Client: My target is a NusG family transcription termination/antitermination protein from Collinsella aerofaciens: MLVWYVIQVINGREDVVRERIERMVPADAMQELFYPQYQTEIKVHGEWVNTTKPLFPGYLICDTADPRTVQQYLLRMDDFARVLSQDGQFVPLAKEEAQLIGSFTHRGGPRSAHERGPKRR

My starting nanobody is: EVQLVESGGGLVQAGGSLRLSCAASGSVSSINILGWYRQAPGKQRVVVASILNEGTVGYSNSVKGRFTISRDNAKNTVYLQMNSLKPEDTAVYYCWLMRGITTTYWGQGTQVTVSS

A model of the two together, with the target as the first chain:
């Protein structure tokens, strides 16, 4: 079962908080946790350079069947981290949203391995 | 909120071209990602092409080299130029928009039918 939830963190703290969550939350409560990023090119001193940019600054993606348990562990952390919810319910990403995020991040299920690189401007 | 209005669908012979447009209106100042999905008869809705705010694009394998996504930020409009159309491209095409990771909007869909 692959269900992605969103964990909000402080912008700029994503990698540190991701590592702390991975240490705090048992592996059987969370199948995967990642900071969605994408590859692009920027022009530096006249040359195109590959770089990685965050897709959604301030957010992590969590593959879990039990977001309530994940949230209970997050409440014990000093860092701000919370599973996003609406009307008291944890809201998973829709299949289409996960598909889109997967297509840019080279992550999750059958991503297009033949995606062309970013267009030059 | 945000409203998405698609246009440009229709009936075309195989090998032909169509250009889809999607105009976004409403609270559009924070758009991160625009894209196109399609749903063929009896199939799940799948991503076709997407474009990030800074212009990075992604395409599904089935359309690479034939379809081009672009956007006009001044008009808050995304385009899908579809060339070398095949019967398997027949589907309802949906414009799609993410504003941040938490908010998604869908257009009404526009039918594209490619006859042999």
């Amino acid at each position: 079962m692959l269900v992605w939830y969103v964990i909000q963190v402080i912008n700029g703290r994503e990698d540190v908080v991701r590592e702390r969550i991975e240490r705090m939350v048992p592996a059987d409560a969370m199948q995967e946790l990642f900071y969605p990023q994408y590859q692009t090119e920027i022009k530096v001193h006249g040359e195109w350079v590959n770089t990685t940019k965050p897709l959604f600054p301030g957010y992590l993606i969590c593959d879990t069947a039990d977001p309530r348990t994940v949230q209970q562990y997050l409440l014990r952390m000093d860092d701000f981290a919370r599973v996003l919810s609406q009307d008291g319910q944890f809201v998973p990403l829709a299949k289409e949203e996960a598909q889109l995020i997967g297509s840019f991040t080279h992550r999750g299920g059958p991503r297009s391995a033949h995606e062309r690189g970013p267009k030059r401007r | 909120e945000v409203q998405l209005v698609e246009s440009g669908g229709g009936l075309v012979q195989a090998g032909g071209s169509l250009r889809l447009s999607c105009a976004a209106s409403g609270s559009v100042s924070s758009i991160n990602i625009l894209g196109w999905y399609r749903q063929a008869p009896g199939k799940q809705r799948v991503v076709v092409a997407s474009i990030l705010n800074e212009g990075t694009v992604g395409y599904s394998n089935s359309v690479k080299g034939r379809f081009t996504i672009s956007r006009d930020n001044a008009k808050n409009t995304v385009y899908l130029q579809m060339n070398s159309l095949k019967p398997e491209d027949t589907a309802v095409y949906y414009c799609w928009l993410m504003r941040g990771i938490t908010t998604t909007y869908w257009g009404q869909g526009t039918q594209v039918t490619v006859s042999s």

How does it sit?

Consultant: Every structure and binding verdict here comes from computation, not experiment. Numbering runs sequentially along each chain, without an antibody scheme.

The binder's CDR2 lies against target Y38, T40, L55 and F104, while CDR3 reaches a hydrophobic patch around target V6, F56 and Y59. Along the target helix, binder I33 and W96 touch L100, binder T104 hydrogen-bonds to E97, and framework R45 forms a salt bridge with E96. We'll call the running best design the template.

Client: The first step is G55S/V57F. G55 has no steady contact, and V57 grazes target F104. I'm curious whether the target is predicted to be held more firmly.

Consultant: No, less firmly, so the template stays. S55 remains unengaged, and F57 meets target G117, including a backbone hydrogen bond. Binder R45 loses its salt bridge and E54 its hold on target Y38, which may outweigh that gain.

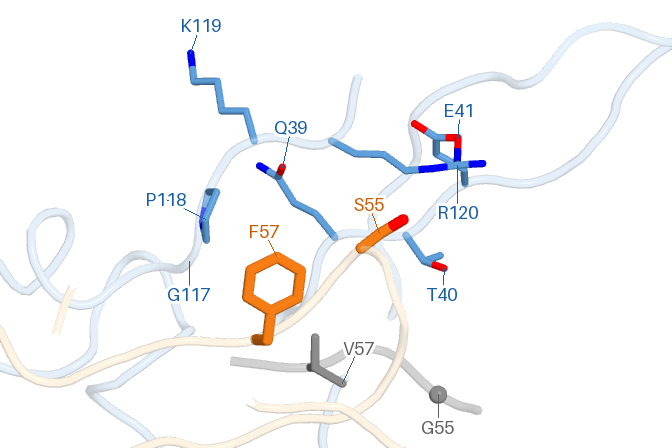
G55S/V57F near target Q39, T40 and G117, with old side chains gray, new ones orange and target residues blue. Throughout, dashed lines are the polar contacts of just the one model drawn; the text counts only contacts that most of the models share.

Client: In E54D/I101P, E54 hydrogen-bonds to target Y38, and binder I101 touches target V6, F56, Y59 and I101. Predict which way affinity shifts.

Consultant: Upward, by prediction, making this the template. D54 keeps the hydrogen bond and adds a salt bridge to target K53. P101 still covers V6, F56 and Y59. The charge pairing could help, as could proline stiffening the loop, but their effects aren't separated.

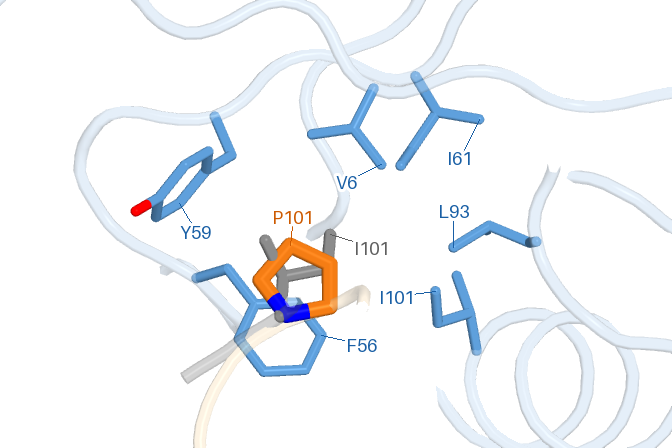
I101P beside target V6, F56 and Y59.

Client: For Y59H/P101A, binder Y59 skims target E115, and P101 rests on target V6, F56 and Y59. A help, a hindrance or neither?

Consultant: A predicted hindrance, so both are dropped. H59 skims target H114, A101 keeps proline's partners, and binder Q44 loses a hydrogen bond to target K95. Alanine may make the loop looser, though either edit could be responsible.

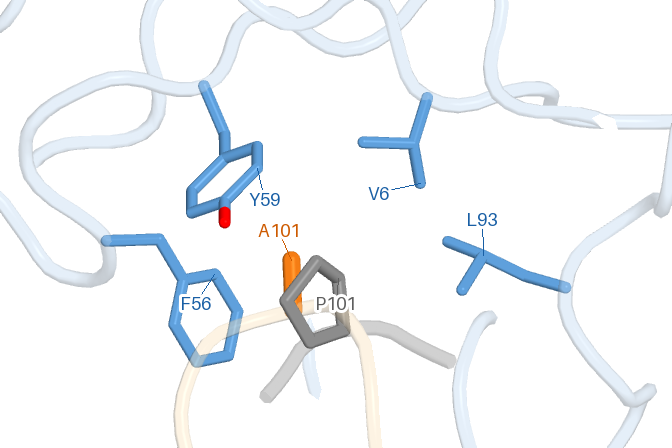
P101A beside target V6, F56 and Y59.

Client: Take I33R/G58D. I33 contacts target L55, F56 and L100, while G58 brushes F104 and E115. True or false: predicted binding falls below the template's.

Consultant: True, and the template stands. The binder shifts, with R33 against target Y38, L55 and F104, and D58 scarcely engaged. Binder Y37 loses target E96. Placing a charge among hydrophobic residues is a plausible cost, but D58 may contribute.

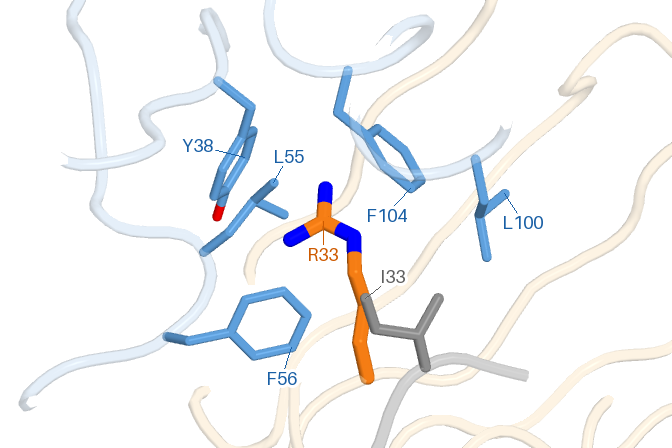
I33R among target Y38, L55, F56 and F104.

Client: In L52Y/T56W, L52 touches target Y38 and F104, and T56 touches Y38 and hydrogen-bonds to T40. Is the pair expected to enhance or reduce affinity?

Consultant: Expected to reduce it greatly, so it is discarded. No reliable pose emerges, leaving no contacts to interpret. The larger aromatic side chains may crowd the surface around target Y38.

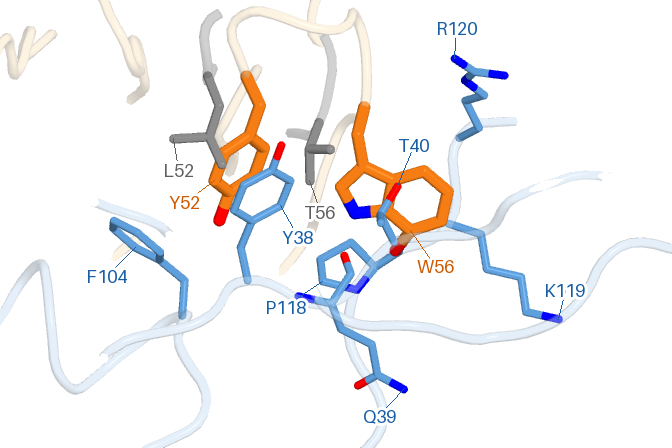
L52Y/T56W near target Y38, T40 and F104.

Client: With I33A/T102L, I33 lies on target L55, F56 and L100, while T102 only grazes V6, L84, L93 and E97. Does modelled binding weaken?

Consultant: No, it strengthens, and both edits join the template. L102 nestles against target V6, L84, V91 and L93, and its backbone hydrogen-bonds to E97. A33 has no steady contact. The pose moves, bringing binder W96 onto target F104 and breaking the salt bridge to target E96. Leucine probably suits that hydrophobic pocket better than polar threonine, while alanine may permit the movement.

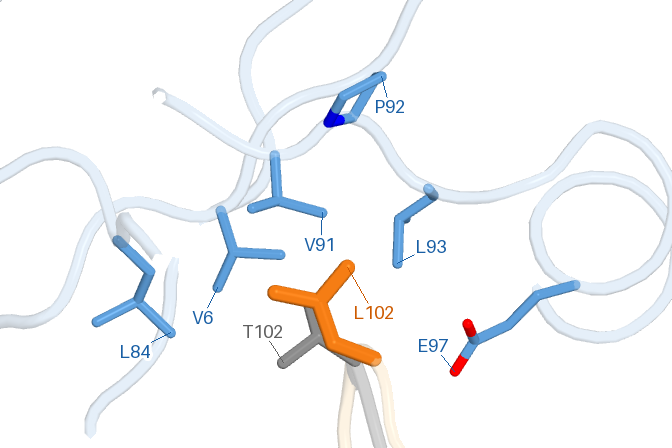
T102L among target V6, L84, V91 and L93.

Client: In N32V/G100N, N32 touches target F56 and hydrogen-bonds to the L55 backbone; G100 skims F56 and E97. Would you expect the target to be held more firmly?

Consultant: No, about as firmly in the prediction, so the template stays. V32 keeps F56 without the hydrogen bond, suggesting that bond is dispensable. N100 only brushes target Y59 and E97.

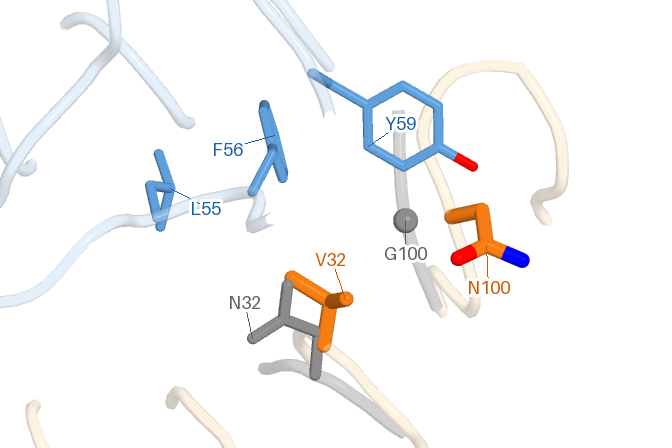
N32V/G100N near target L55, F56 and Y59.

Client: N32M/T104W replaces that same asparagine, plus T104, which hydrogen-bonds to target E97. Which direction do you predict for affinity?

Consultant: Neither; it is likely about unchanged, and neither edit is kept. M32 touches target F56, and W104 spreads over E97, L100 and I101 of the target helix. Hydrogen bonds to E97 disappear, as does binder M98's contact with L100, perhaps cancelling the added packing.

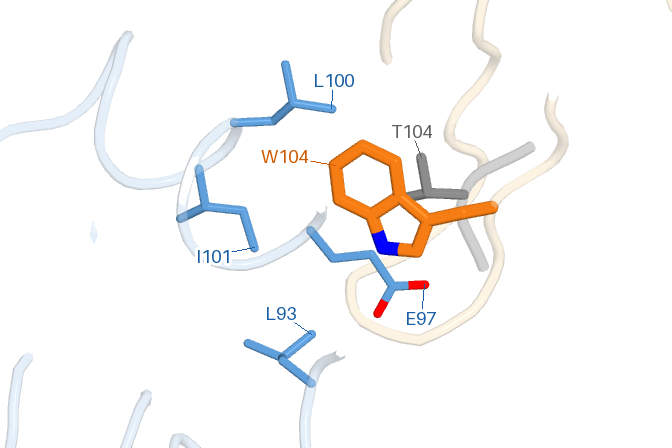
T104W beside target E97, L100 and I101.

Client: For T56S/L102H, T56 contacts target Y38 and T40, and L102 fills the pocket of V6, L84, V91 and L93. Your verdict: help, hindrance or neither?

Consultant: Neither, really, as modelled, and the template holds. S56 touches T40 and hydrogen-bonds to target K53. H102 contacts target V91, P92 and L93 and bonds to the V91 backbone, possibly offsetting lost hydrophobic contact. Target Y38 trades binder D54 for S50 as a partner.

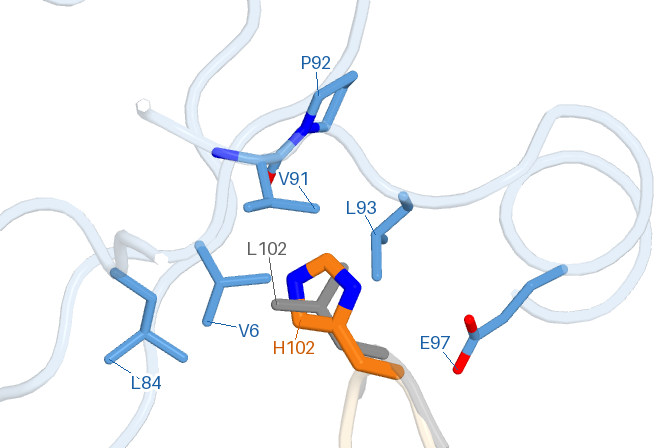
L102H beside target V91, P92 and L93.

Client: W96F/L102W changes W96, which lies on target L100 and F104, and the pocket leucine. True or false: this is predicted to bind less well.

Consultant: True, so it is set aside. F96 keeps L100 but loses F104, and W102 merely grazes target L93 and E97. Tryptophan may be too bulky for the pocket, and phenylalanine too small to span the helix residues.

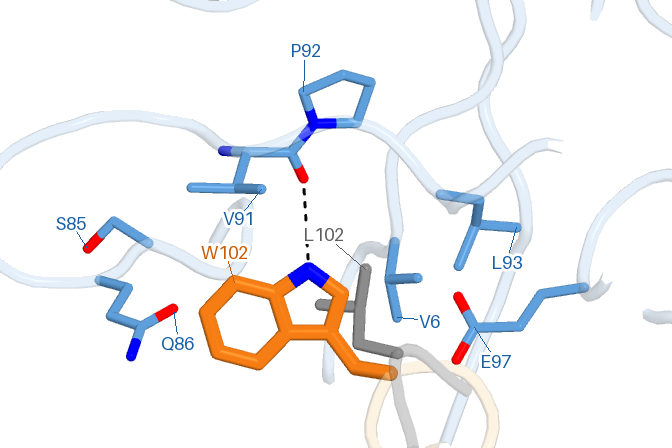
L102W near target V6, V91, L93 and E97.

Client: In T56Q/M98V, T56 meets target Y38 and T40, and M98 reaches F56, L100 and F104. Expected to be enhancing or reducing?

Consultant: Expected to be reducing, so we keep the template. Q56 preserves the T40 hydrogen bond and touches Y38 and F104, but V98 retains only F56. Framework contacts with target E96 and L100 also go. Short, branched valine probably lacks methionine's reach, though it isn't tested alone.

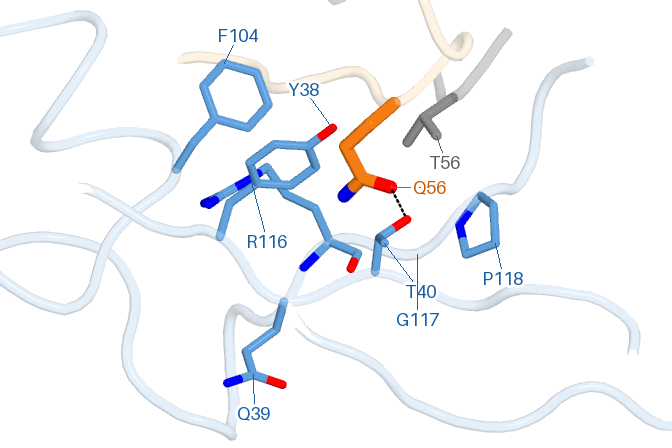
T56Q near target Y38, T40 and F104.

Client: For S50G/L52E, S50 rests against target F104 and L52 against Y38. Does the pair weaken predicted binding?

Consultant: Yes, severely, and it is dropped. The binder has no dependable placement. Glutamate may be a poor substitute for leucine against an aromatic ring, and glycine could loosen the strand leading into the loop.

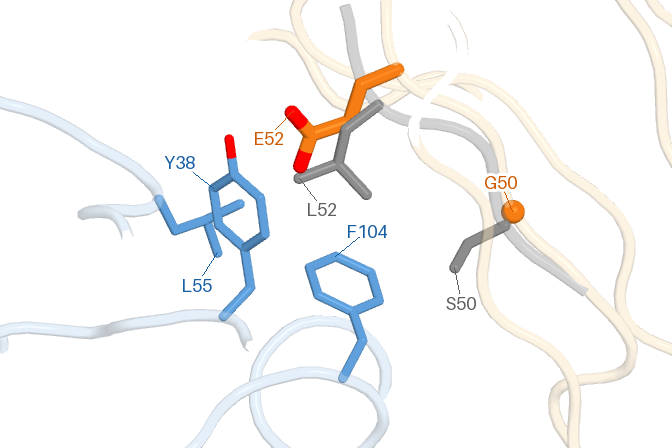
S50G/L52E laid onto the earlier design's pose, near target Y38, L55 and F104.

Client: S50D/L102F alters the serine beside target F104 and the leucine in the V6 pocket. I'd appreciate your insight: is the modelled grip firmer?

Consultant: No, far less firm, so the template remains. D50 keeps F104 and forms a salt bridge with target R107, but the binder shifts, losing contacts with target L55, E96 and L100. F102 touches only target L84 and L93. The new charge may pull the binder out of register, although the ring could share the blame.

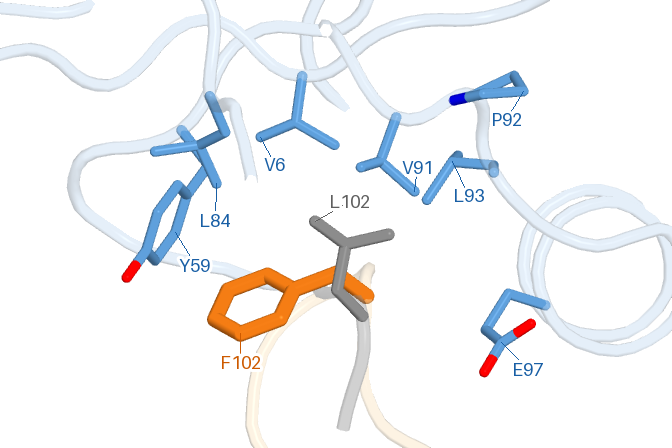
L102F among target V6, L84, V91 and L93.

Client: T56N/L102Y replaces the threonine on target Y38 and T40, along with that pocket leucine. Where do you predict affinity goes?

Consultant: Likely neither up nor down, so the template is unchanged. N56 touches Y38 and hydrogen-bonds to target R116 and the Q39 and G117 backbones. Y102 keeps leucine's contacts and bonds to the target's V6 and V91 backbones. A ring can apparently fit here. The extra bonds may only repay the cost of removing water from polar groups.

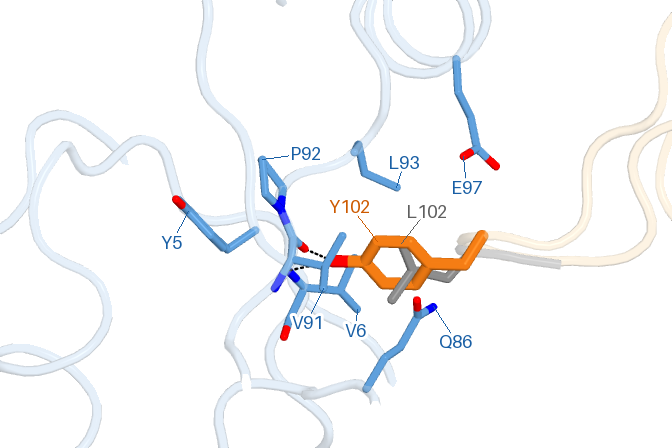
L102Y beside target V6, V91 and L93.

Client: In T56H/T103H, T56 again contacts target Y38 and T40, and T103 hardly reaches E97. Help, hindrance or neither?

Consultant: Neither, by prediction, and we carry neither forward. H56 touches T40 without the hydrogen bond, and H103 stays at the fringe of E97. Neither threonine seems essential.

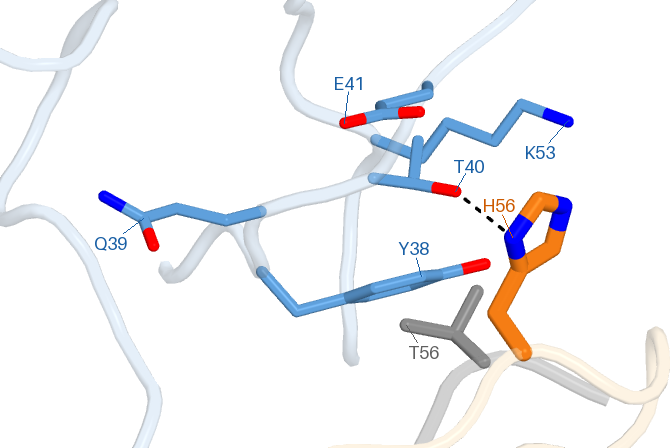
T56H near target Y38, T40 and K53.

Client: I31A/G58K changes residues with no steady target contact in the template. True or false: predicted binding gets worse.

Consultant: False; it is predicted to bind better, and becomes the template. K58 hydrogen-bonds to the target Q39 backbone, while A31 stays unengaged. Binder N53 gains target Y38, and A33 gains target F104 as S50 loses it. Lysine's reach may help, but so might loop adjustment around the smaller A31.

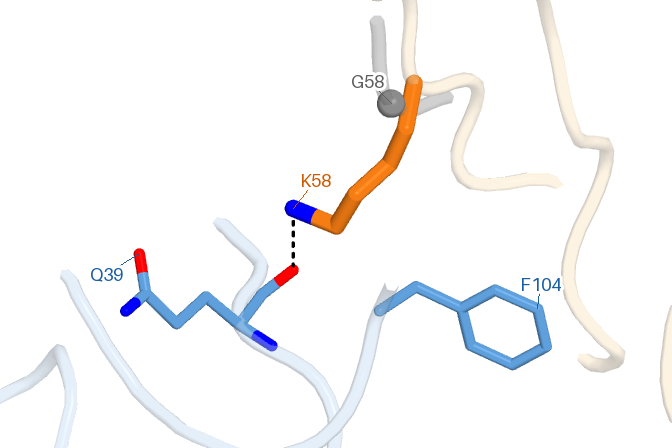
G58K near target Q39 and F104.

Client: With N32D/S50E, N32 contacts target L55 and F56, and S50 now just skims F104. Should we expect enhanced or reduced affinity?

Consultant: Expect it to be sharply reduced, so both are rejected. No trustworthy pose is found. Since valine and methionine are tolerated at binder position 32, acidic groups beside a hydrophobic surface seem a likelier cause than losing asparagine.

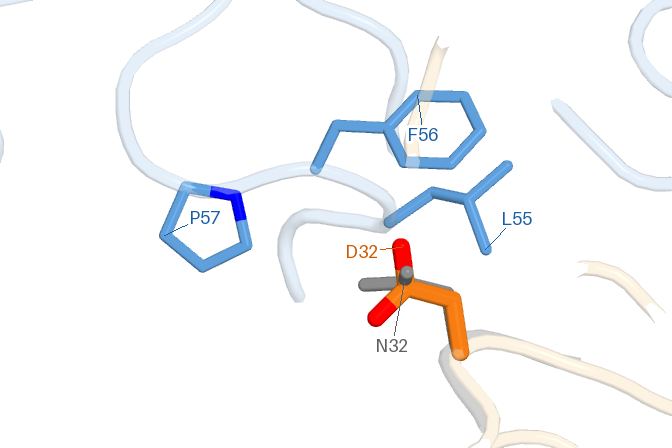
N32D laid onto the earlier design's pose, beside target L55, F56 and P57.

Client: In P101L/L102V, P101 covers target V6, F56 and Y59, and L102 occupies the neighboring pocket. Does this weaken computed binding?

Consultant: Yes, greatly, and the template stays. L101 adds target L93, but V102 keeps only L84 and loses the backbone bond to E97. The pose shifts, gaining framework contacts with target K95 and E96 while CDR1 loses contacts with L55 and F104. Valine may underfill the pocket as the larger L101 displaces the loop.

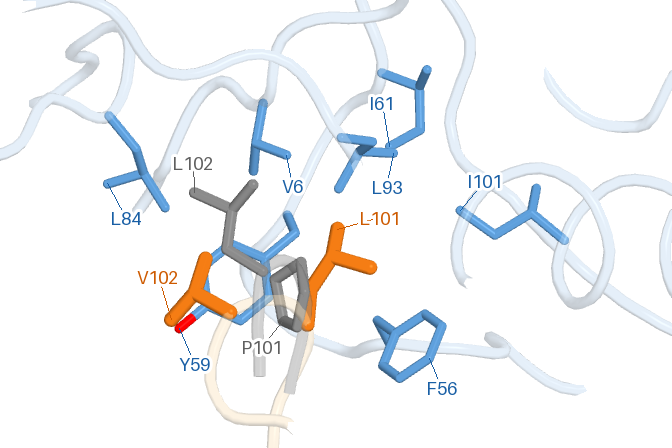
P101L/L102V among target V6, F56, Y59, L84 and L93.

Client: Which design comes out best overall?

Consultant: The one carrying I31A/I33A/E54D/G58K/I101P/T102L, predicted to bind far better than the start, with a confidently modelled interface: EVQLVESGGGLVQAGGSLRLSCAASGSVSSANALGWYRQAPGKQRVVVASILNDGTVKYSNSVKGRFTISRDNAKNTVYLQMNSLKPEDTAVYYCWLMRGPLTTYWGQGTQVTVSS

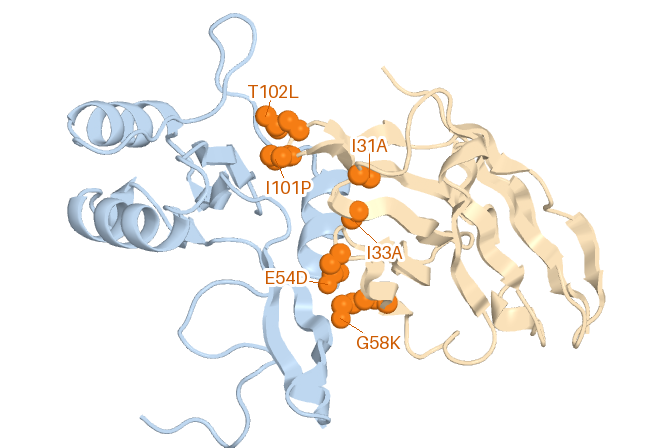
The whole final complex, with the target pale blue, the binder pale orange and side chains differing from the start as orange spheres.

Client: So what does this target want from a binder?

Consultant: The predictions favor a fitted hydrophobic center with polar edges, though paired edits make individual preferences inferences. In CDR3, they favor proline at 101 over target V6, F56 and Y59, and leucine at 102 against target V6, L84, V91 and L93. Tyrosine and histidine, which can bond to the pocket's backbone, appear tolerated there. Large hydrophobic side chains, binder W96 and M98, cover target L100 and F104, with a small alanine at 33 alongside.

In CDR2, they favor L52 and N53 against target Y38, acidic D54 by target K53, and K58 reaching the target Q39 backbone. Binder position 56 accepts several modest polar residues.

They disfavor designs with acidic residues at binder 50 or 52, arginine at 33, bulky aromatics at both 52 and 56, smaller residues at 96 or 98, alanine or leucine at 101, or tryptophan, phenylalanine or valine at 102. An added salt bridge or hydrogen bond looks worthwhile only when the hydrophobic center stays seated.